# Mutating an antibody Fv against a putative nuclease

A glutamine at the end of a helix marked the centre of this site on a putative nuclease, an SNase domain-containing protein. Every structure and binding outcome described here was computed, and none was measured in an assay.

Target sequence: MAKAKPKETYVRNAKVNGVVDGDTVDLQVDLGCDISINMRCRLDGINAPEKNTDAGKTSKAWVEKTLPVGTAVVVQTVQDKQEKYGRYLATVFLPNTAKSINDQLIEQGLAKPYHGEART

Starting antibody Fv: VH: QVQLVQSGAEMKKPGASVKVSCKASGYTLTSNALHWVRQAPGQGLEWMGWIPGNVDLTNYAQKFQDWVTMTRDTSINTAYMELRLRSDDTAVYYCARLVLLGKTYTLDDWGQGTLVTVSS VL: DIQMTQSPSFLSASVGDRVTITCRASQGIENELAWYQQKPGKAPKLLIYAADNLARGVPSRFGGSGSGTEFTLTISSLQPEDFATYYCQQSDTIPRTFGPGTKVEIK

Here is the predicted structure of the unmutated complex.
């Protein structure tokens, strides 16, 4: 008998409700069956600059221009678990774009790589 | 084999503008931010500002705010820096590609530089 | 804005000497520091990234150290091709400011 469990997928259609800062977005996530929920999502694997700095305002503005309110996106969550501040860890994609918003922020120098490690 | 090739030297008068081009090859300009750095004769390196590869959001050093405009034309894989010149703006102007090495950002690929001479 | 300073501004040394250049940031930048080498008429060349990592193709006689606000570039045995100007740059935040440079001259 092969290793035949179906893979768990956490990939869903969503619409942008708002941008909190350069690594946090509010999404209305479609769960199917006419059910949607509002999720505050932290962009997984990145850390944007503090929102009150010039750098943080630039990162937030980039996300706002790239993900205007009402934009359709595809979101993949990390097993629908919240991180320690109550945000869902998420990877966000625009339709027909292979590179996530998470990766674009890193490549553009608007966020640093981060995986939730304790700071030392 | 990333390469940034800049336009040729220019001689201008105070009050004129200069538009320095930076043509990228070996990568798609939209995948990385570009930074612009200048160096007056006999002086050190001075960061001017940057533009993300895929969004028209710029951040300029305070000294250059209202004097410089950074743009790009993705159809020809070329970035531009336009500066309204003052008498003390004689310098070599560089474009540089922002890359992520390890977990930090650096300017790894540099153009050859464009000398702009301002004389009355 | 993060201010960057370097010491010394000029350094006169002989081939074979050990050379040390210091860079200081006006606030903590963790390890977010790069070093560049620049020869006359050339663009800067990346030497060290993340305070202590050699860039590709950089000879092992170059070394970087430090964290927080104070950083050091060391050349363990100076070679003729190392006479150049060296710049540090913080990469922690924008604007990505440079130090004023240290010129290394032949004695």

Numbering is sequential along each chain. Antibody residues carry HC (heavy chain) or LC (light chain), and unprefixed residues belong to the target.

That glutamine, Gln108, hydrogen-bonded to the backbone of HC Thr30, HC Ala33 and HC Gly53. CDR-H2 lay along the helix bearing Thr58, Ala61, Trp62 and Lys65, CDR-H3 reached Ile106 and Pro113, and LC Glu32 and LC Asp92 formed salt bridges with Lys112.

## LC Asp92Asn and LC Ile94Ser

LC Asp92 held Lys112 through both its charge and its backbone, while LC Ile94 grazed Ala55. With asparagine and serine in their places, predicted binding was far looser, and the starting design stood. No reliable pose emerged, so the lost charge was only a possible explanation.

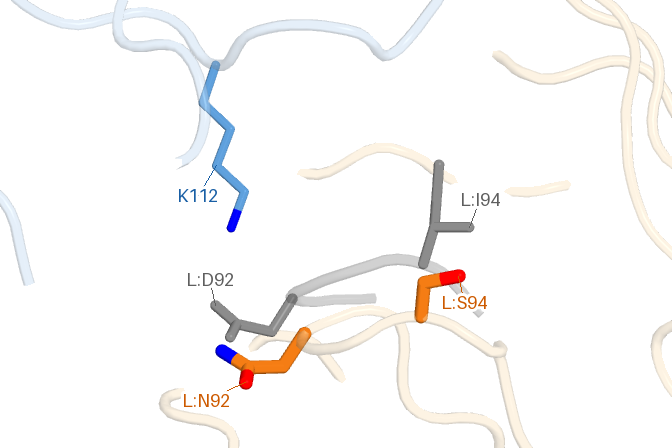
LC Asp92Asn and LC Ile94Ser are shown with Lys112, with old side chains gray, new ones orange and target residues blue. The close-ups each come from a single predicted structure, whose polar contacts are dashed; some don't hold up in repeat predictions, and the text doesn't count them.

## HC Thr30Ile, HC Gly53Leu and HC Leu98Tyr

HC Thr30 and HC Gly53 made backbone hydrogen bonds to Gln108, and HC Leu98 brushed Gln108 and Gly109. The model expected binding to fall steeply, and the mutant was dropped. It could not be placed with confidence. Added bulk may have crowded the glutamine, though no single mutation could be blamed.

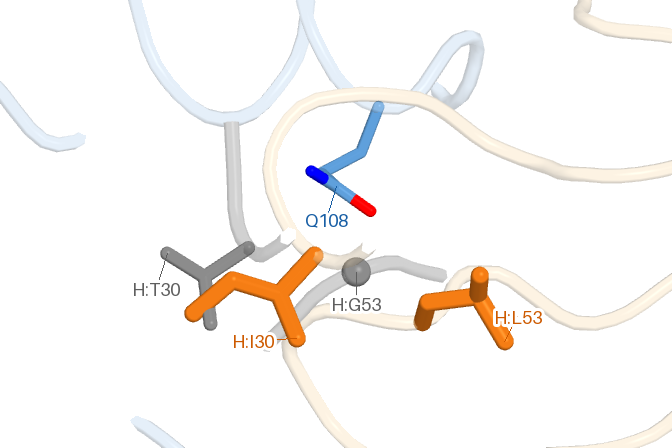
HC Gly53Leu and HC Thr30Ile are shown with Gln108.

## HC Tyr105His

This CDR-H3 tyrosine hydrogen-bonded to the backbone of Ile106 and Ala111 and rested against Ile106 and Gly109. The predicted effect of histidine was a large improvement, making this the best design so far. Histidine kept the Ile106 hydrogen bond and the Gly109 contact but gave up the rest. The smaller ring perhaps fitted more easily against the target's backbone, although the contacts alone did not explain the gain.

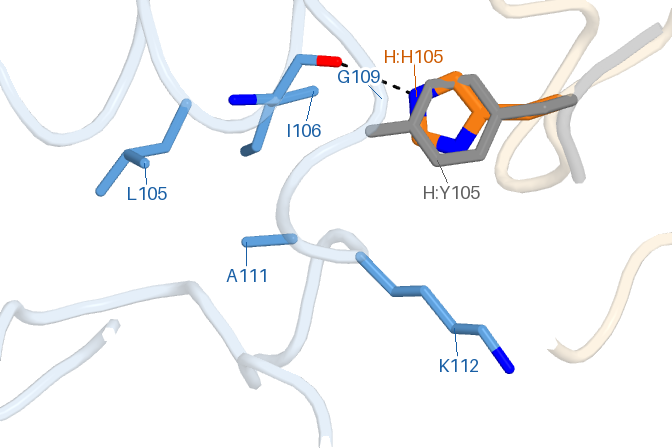
HC Tyr105His is shown with Leu105, Ile106, Gly109, Ala111 and Lys112.

## HC Asn32Arg, HC Asn54Leu and HC Leu100Met

HC Asn32 skimmed Glu107 and Gln108, HC Asn54 hydrogen-bonded to Trp62 while touching Gln108, and HC Leu100 lay against Ile106 and Pro113. The computed verdict was destabilizing for binding, so none of these mutations was kept. Arginine reached Glu107 and methionine retained its predecessor's partners. The new leucine met Trp62 but could not hydrogen-bond to it, and HC Leu57 lost Trp62 and Lys65. A poorer hold on that helix plausibly outweighed the contacts gained with Thr58 and Leu110.

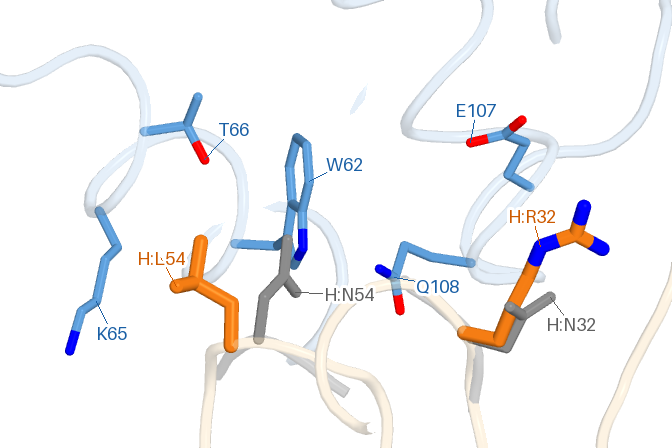
HC Asn54Leu and HC Asn32Arg are shown with Trp62, Lys65, Glu107 and Gln108, with the old binder laid onto the new pose.

## HC Asn32Leu, HC Ala33Asp and LC Ser91Gly

These residues made only glancing contacts at this stage: HC Asn32 with Glu107 and Gln108, HC Ala33 with Gln108, and LC Ser91 with Lys112. Introducing the mutations gave much looser predicted binding, and they were discarded. There was no dependable pose, but a carboxylate confined beside Gln108 could have been costly.

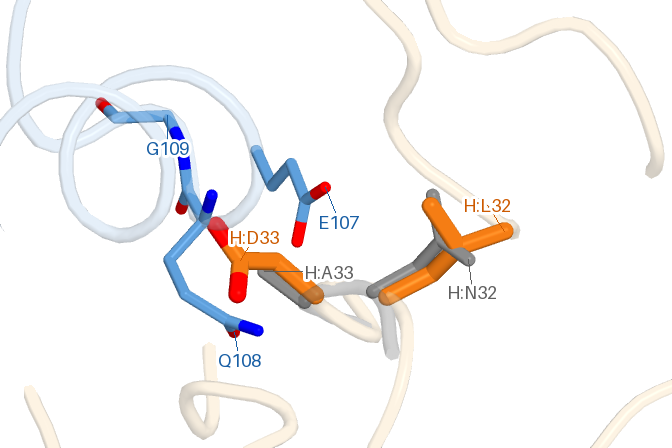
HC Ala33Asp and HC Asn32Leu are shown with Glu107, Gln108 and Gly109, with the mutant laid onto the earlier pose.

## LC Thr93Asp and LC Ile94Tyr

In CDR-L3, LC Thr93 had no consistent partner, and LC Ile94 leaned on Ala55. The model expected binding to rise, and both mutations were carried forward. Aspartate hydrogen-bonded to the Ala55 backbone, and tyrosine spread across Asp54, Ala55 and Thr58. Meanwhile, Lys112 traded its salt bridge with LC Asp92 for one with LC Glu30. The pair probably helped by covering more of this helix.

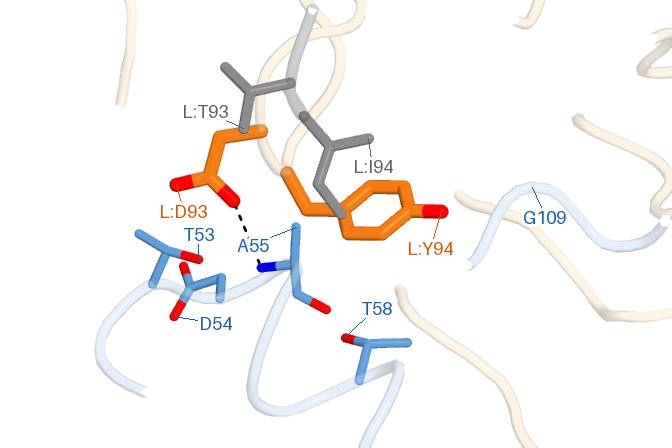
LC Ile94Tyr and LC Thr93Asp are shown with Thr53, Asp54, Ala55, Thr58 and Gly109.

## LC Glu32Asn

LC Glu32, in CDR-L1, formed a salt bridge with Lys112. Against the best design so far, the predicted effect was about neutral, and the mutation was not kept. Asparagine hardly reached the lysine, but LC Asp92 regained its backbone hydrogen bond there, which may have compensated.

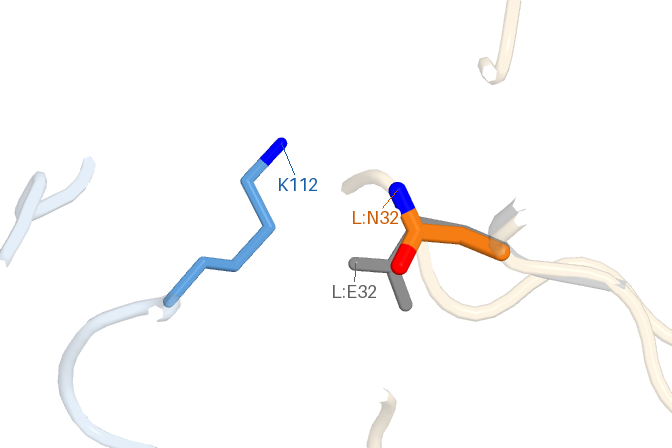
LC Glu32Asn is shown with Lys112, with the old binder laid onto the new pose.

## HC Trp50Tyr, HC Leu57Pro and HC Lys103Phe

HC Trp50 spanned Thr58 and Leu110, HC Leu57 covered Ala61, Trp62 and Lys65, and HC Lys103 grazed Lys112 and Pro113. The mutations were modelled as destabilizing for binding and set aside. Phenylalanine settled on Pro113, but tyrosine lost Thr58 and proline lost Lys65. Hydrogen bonds from HC Asp56 to Lys65 and HC Asn59 to Thr58 also disappeared, suggesting that CDR-H2 fitted the helix less well.

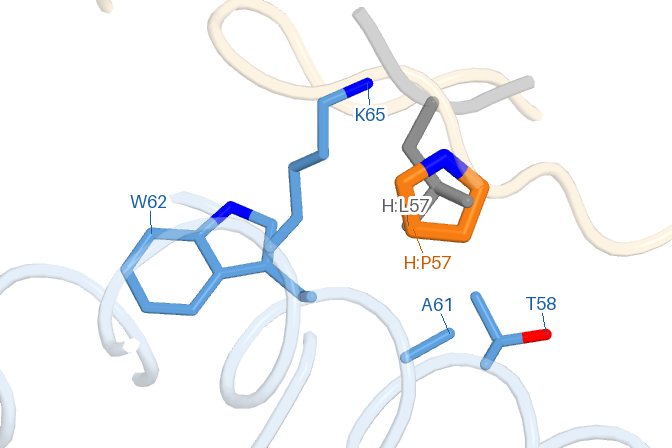
HC Leu57Pro is shown with Thr58, Ala61, Trp62 and Lys65.

## HC Lys103Gly and LC Glu32Asn

HC Lys103 sat at the fringe of Lys112 and Pro113, and LC Glu32 still paired with Lys112. With both replaced, predicted binding stayed steady, and the best design so far was unchanged. Glycine just brushed Pro113, so the long side chain had apparently added little. The backbone bond from LC Asp92 again appeared as the salt bridge went.

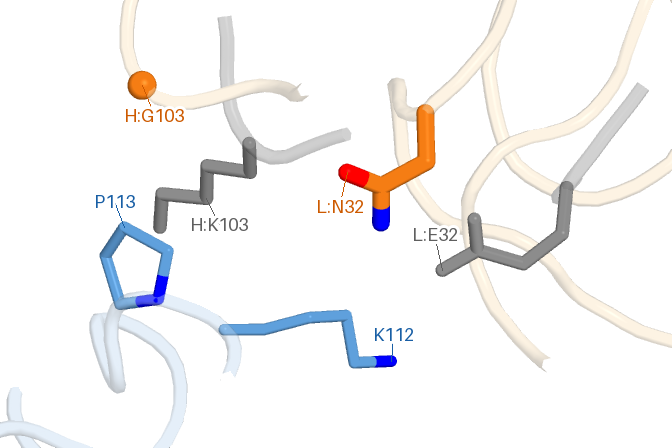
HC Lys103Gly and LC Glu32Asn are shown with Lys112 and Pro113.

## HC Pro52Ser

HC Pro52 rested on Trp62. The model expected binding to hold, and serine was not adopted. It made a new hydrogen bond to Gln108, while the backbone bonds from HC Ala33 to Gln108 and HC Asp56 to Lys65 were lost. This looked like an even exchange.

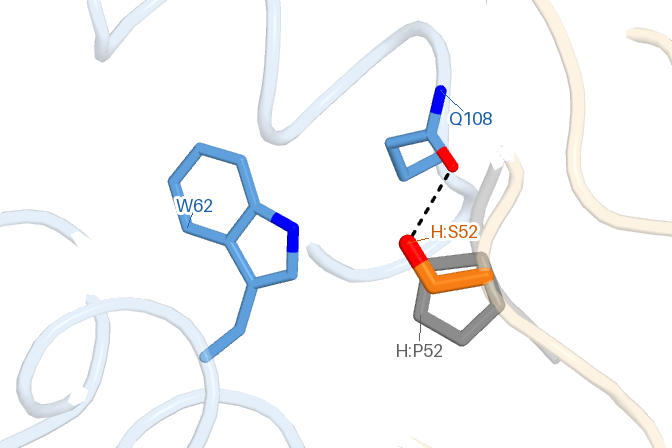
HC Pro52Ser is shown with Trp62 and Gln108.

## HC Ala33His and LC Arg96Asn

The HC Ala33 backbone bonded to Gln108, and LC Arg96 lightly touched Gly109. The predicted effect was a large reduction in binding, and neither mutation was kept. No trustworthy pose remained. Histidine may have been too large to sit beside Gln108, though losing the arginine could also have mattered.

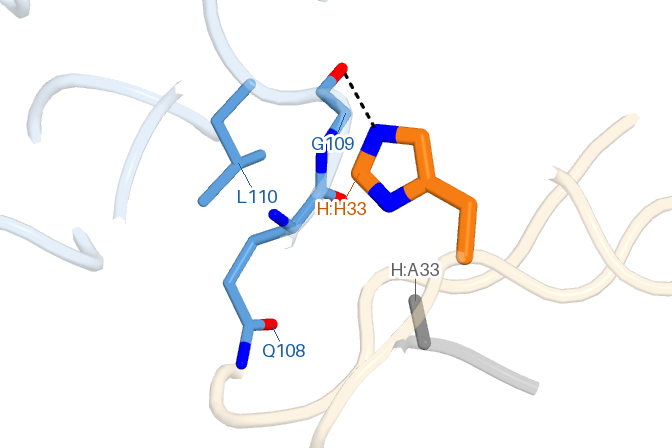
HC Ala33His is shown with Gln108, Gly109 and Leu110.

## HC Ala33Gly, HC Val55Ile and LC Tyr94Arg

HC Ala33 bonded to Gln108, HC Val55 lay against Trp62 and Lys65, and LC Tyr94 covered Asp54, Ala55 and Thr58. The computed verdict was destabilizing for binding, and the mutant was dropped. Isoleucine kept valine's contacts, but glycine lost the hydrogen bond and arginine found no stable partner. Either loss might have explained the decline.

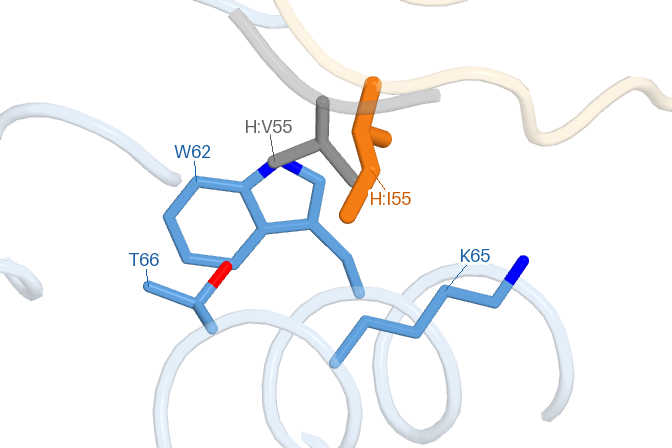
HC Val55Ile is shown with Trp62, Lys65 and Thr66.

## HC Asp56Tyr

HC Asp56 hydrogen-bonded to Lys65 through its backbone. Introducing tyrosine left predicted binding about steady, so aspartate stayed. Tyrosine scarcely met Lys65, and the salt bridge between LC Glu30 and Lys112 was also lost, suggesting that neither interaction was essential.

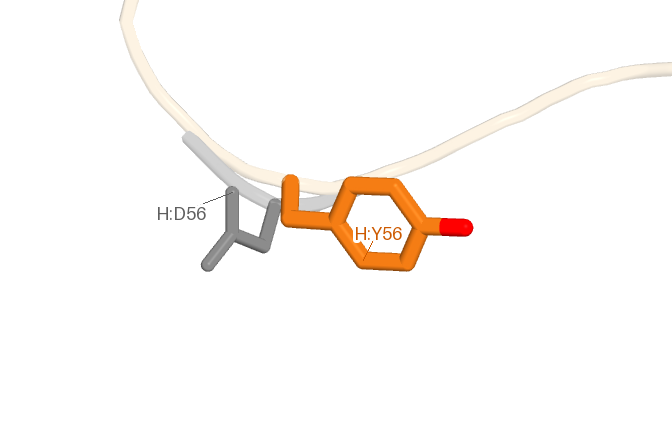
HC Asp56Tyr is shown with no target residue close enough to be drawn.

## HC Leu34Ile, HC Val55Ala and LC Glu32Asn

HC Leu34 had no lasting target contact, HC Val55 touched Trp62 and Lys65, and LC Glu32 paired with Lys112. The model expected binding to rise, and this became the best design so far. Isoleucine stayed off the target, while alanine and asparagine only grazed it. HC Trp50, however, exchanged Thr58 for Gln108 and Gly109, and HC Lys103 settled on Pro113. Similar shifts had accompanied the neutral LC Glu32Asn mutants, so the contacts did not explain the gain, which presumably needed at least one of the HC mutations.

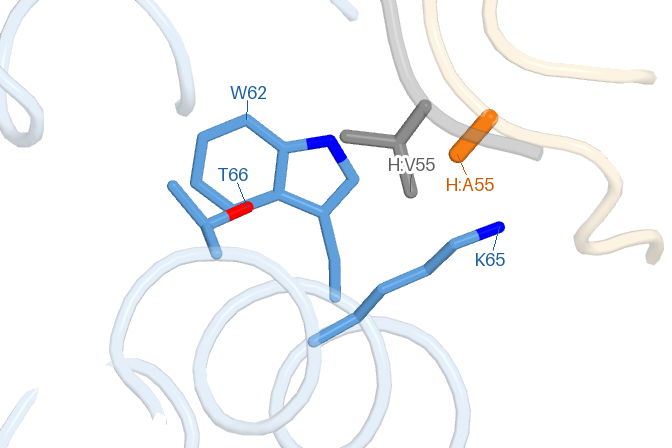
HC Val55Ala is shown with Trp62, Lys65 and Thr66.

## HC Ser31Trp, HC Ala33Thr and LC Tyr94Asp

HC Ser31 and HC Ala33 made backbone bonds to Gln108, while LC Tyr94 now touched Ala55 and bonded to the Gly109 backbone. Against the best design so far, the predicted effect was a severe reduction, and the mutations were discarded. With no credible pose to inspect, crowding near Gln108 and loss of the tyrosine ring were both plausible causes.

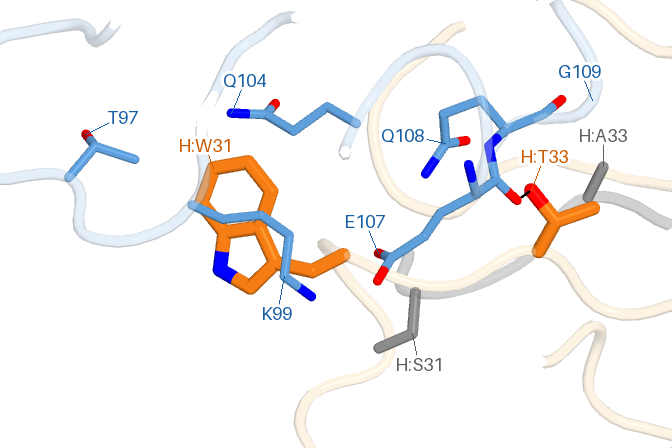
HC Ser31Trp and HC Ala33Thr are shown with target residues including Gln104, Glu107, Gln108 and Gly109.

## HC Thr30Asn, LC Ser91Tyr and LC Asp92Gln

The HC Thr30 backbone bonded to Gln108, LC Ser91 skimmed Lys112, and LC Asp92 again held that lysine by salt bridge and backbone. The computed verdict was strongly destabilizing for binding, and the mutant was not kept. Its pose was uncertain. Removing the acid while adding a bulky neighbour may have left Lys112 poorly accommodated.

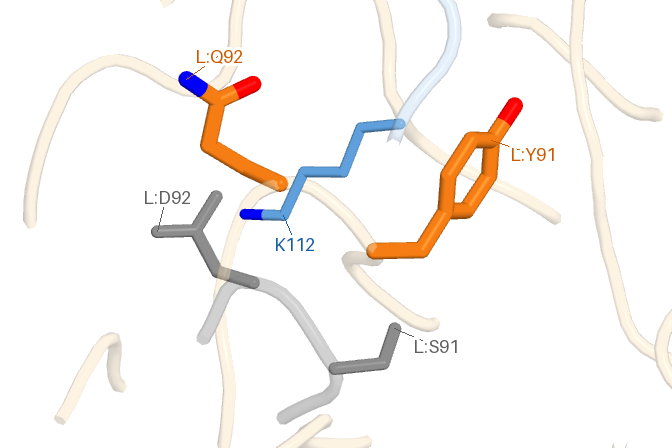
LC Asp92Gln and LC Ser91Tyr are shown with Lys112.

## The mutations carried forward

The best design overall combined HC Leu34Ile, HC Val55Ala, HC Tyr105His, LC Glu32Asn, LC Thr93Asp and LC Ile94Tyr. It was predicted to bind far better than the start, with a confidently modelled interface.

Final sequence: VH: QVQLVQSGAEMKKPGASVKVSCKASGYTLTSNAIHWVRQAPGQGLEWMGWIPGNADLTNYAQKFQDWVTMTRDTSINTAYMELRLRSDDTAVYYCARLVLLGKTHTLDDWGQGTLVTVSS VL: DIQMTQSPSFLSASVGDRVTITCRASQGIENNLAWYQQKPGKAPKLLIYAADNLARGVPSRFGGSGSGTEFTLTISSLQPEDFATYYCQQSDDYPRTFGPGTKVEIK

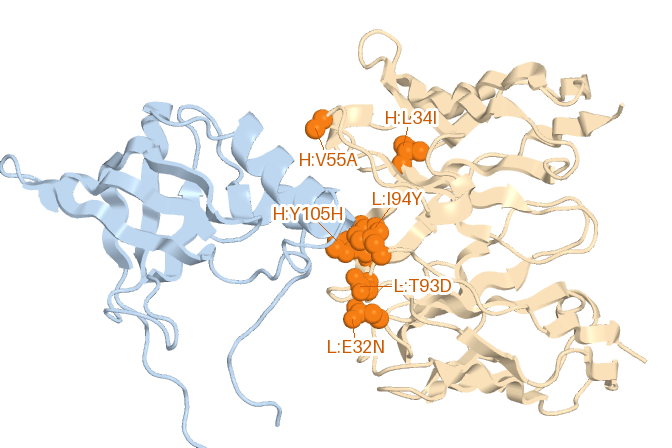
The final complex is shown with the target pale blue, the binder pale orange and the side chains that differ from the start as orange spheres.

## What this target wanted from a binder

The predictions favored surrounding Gln108 with backbone hydrogen bonds from HC Thr30, HC Ser31, HC Ala33 and HC Gly53, all compact residues. Nearby, they favored the large aromatic HC Trp50 against Leu110, with polar HC Asn54 and aliphatic HC Leu57 at Trp62. Histidine over tyrosine at HC 105 was the only gain traced to a single mutation, and hydrophobic HC Leu100 covered Ile106 and Pro113. On the light chain, the predictions favored aromatic LC Tyr94 together with LC Asp93 near Ala55, and an acid facing Lys112, finally LC Asp92.

HC 52, HC 56, HC 103 and LC 32 tolerated some change. The predictions argued against adding bulk or charge around Gln108, replacing HC Ala33, putting proline at HC 57, neutralizing LC Asp92, or placing a small or charged residue at LC 94. Each of these cautions rested on mutants that carried several mutations at once.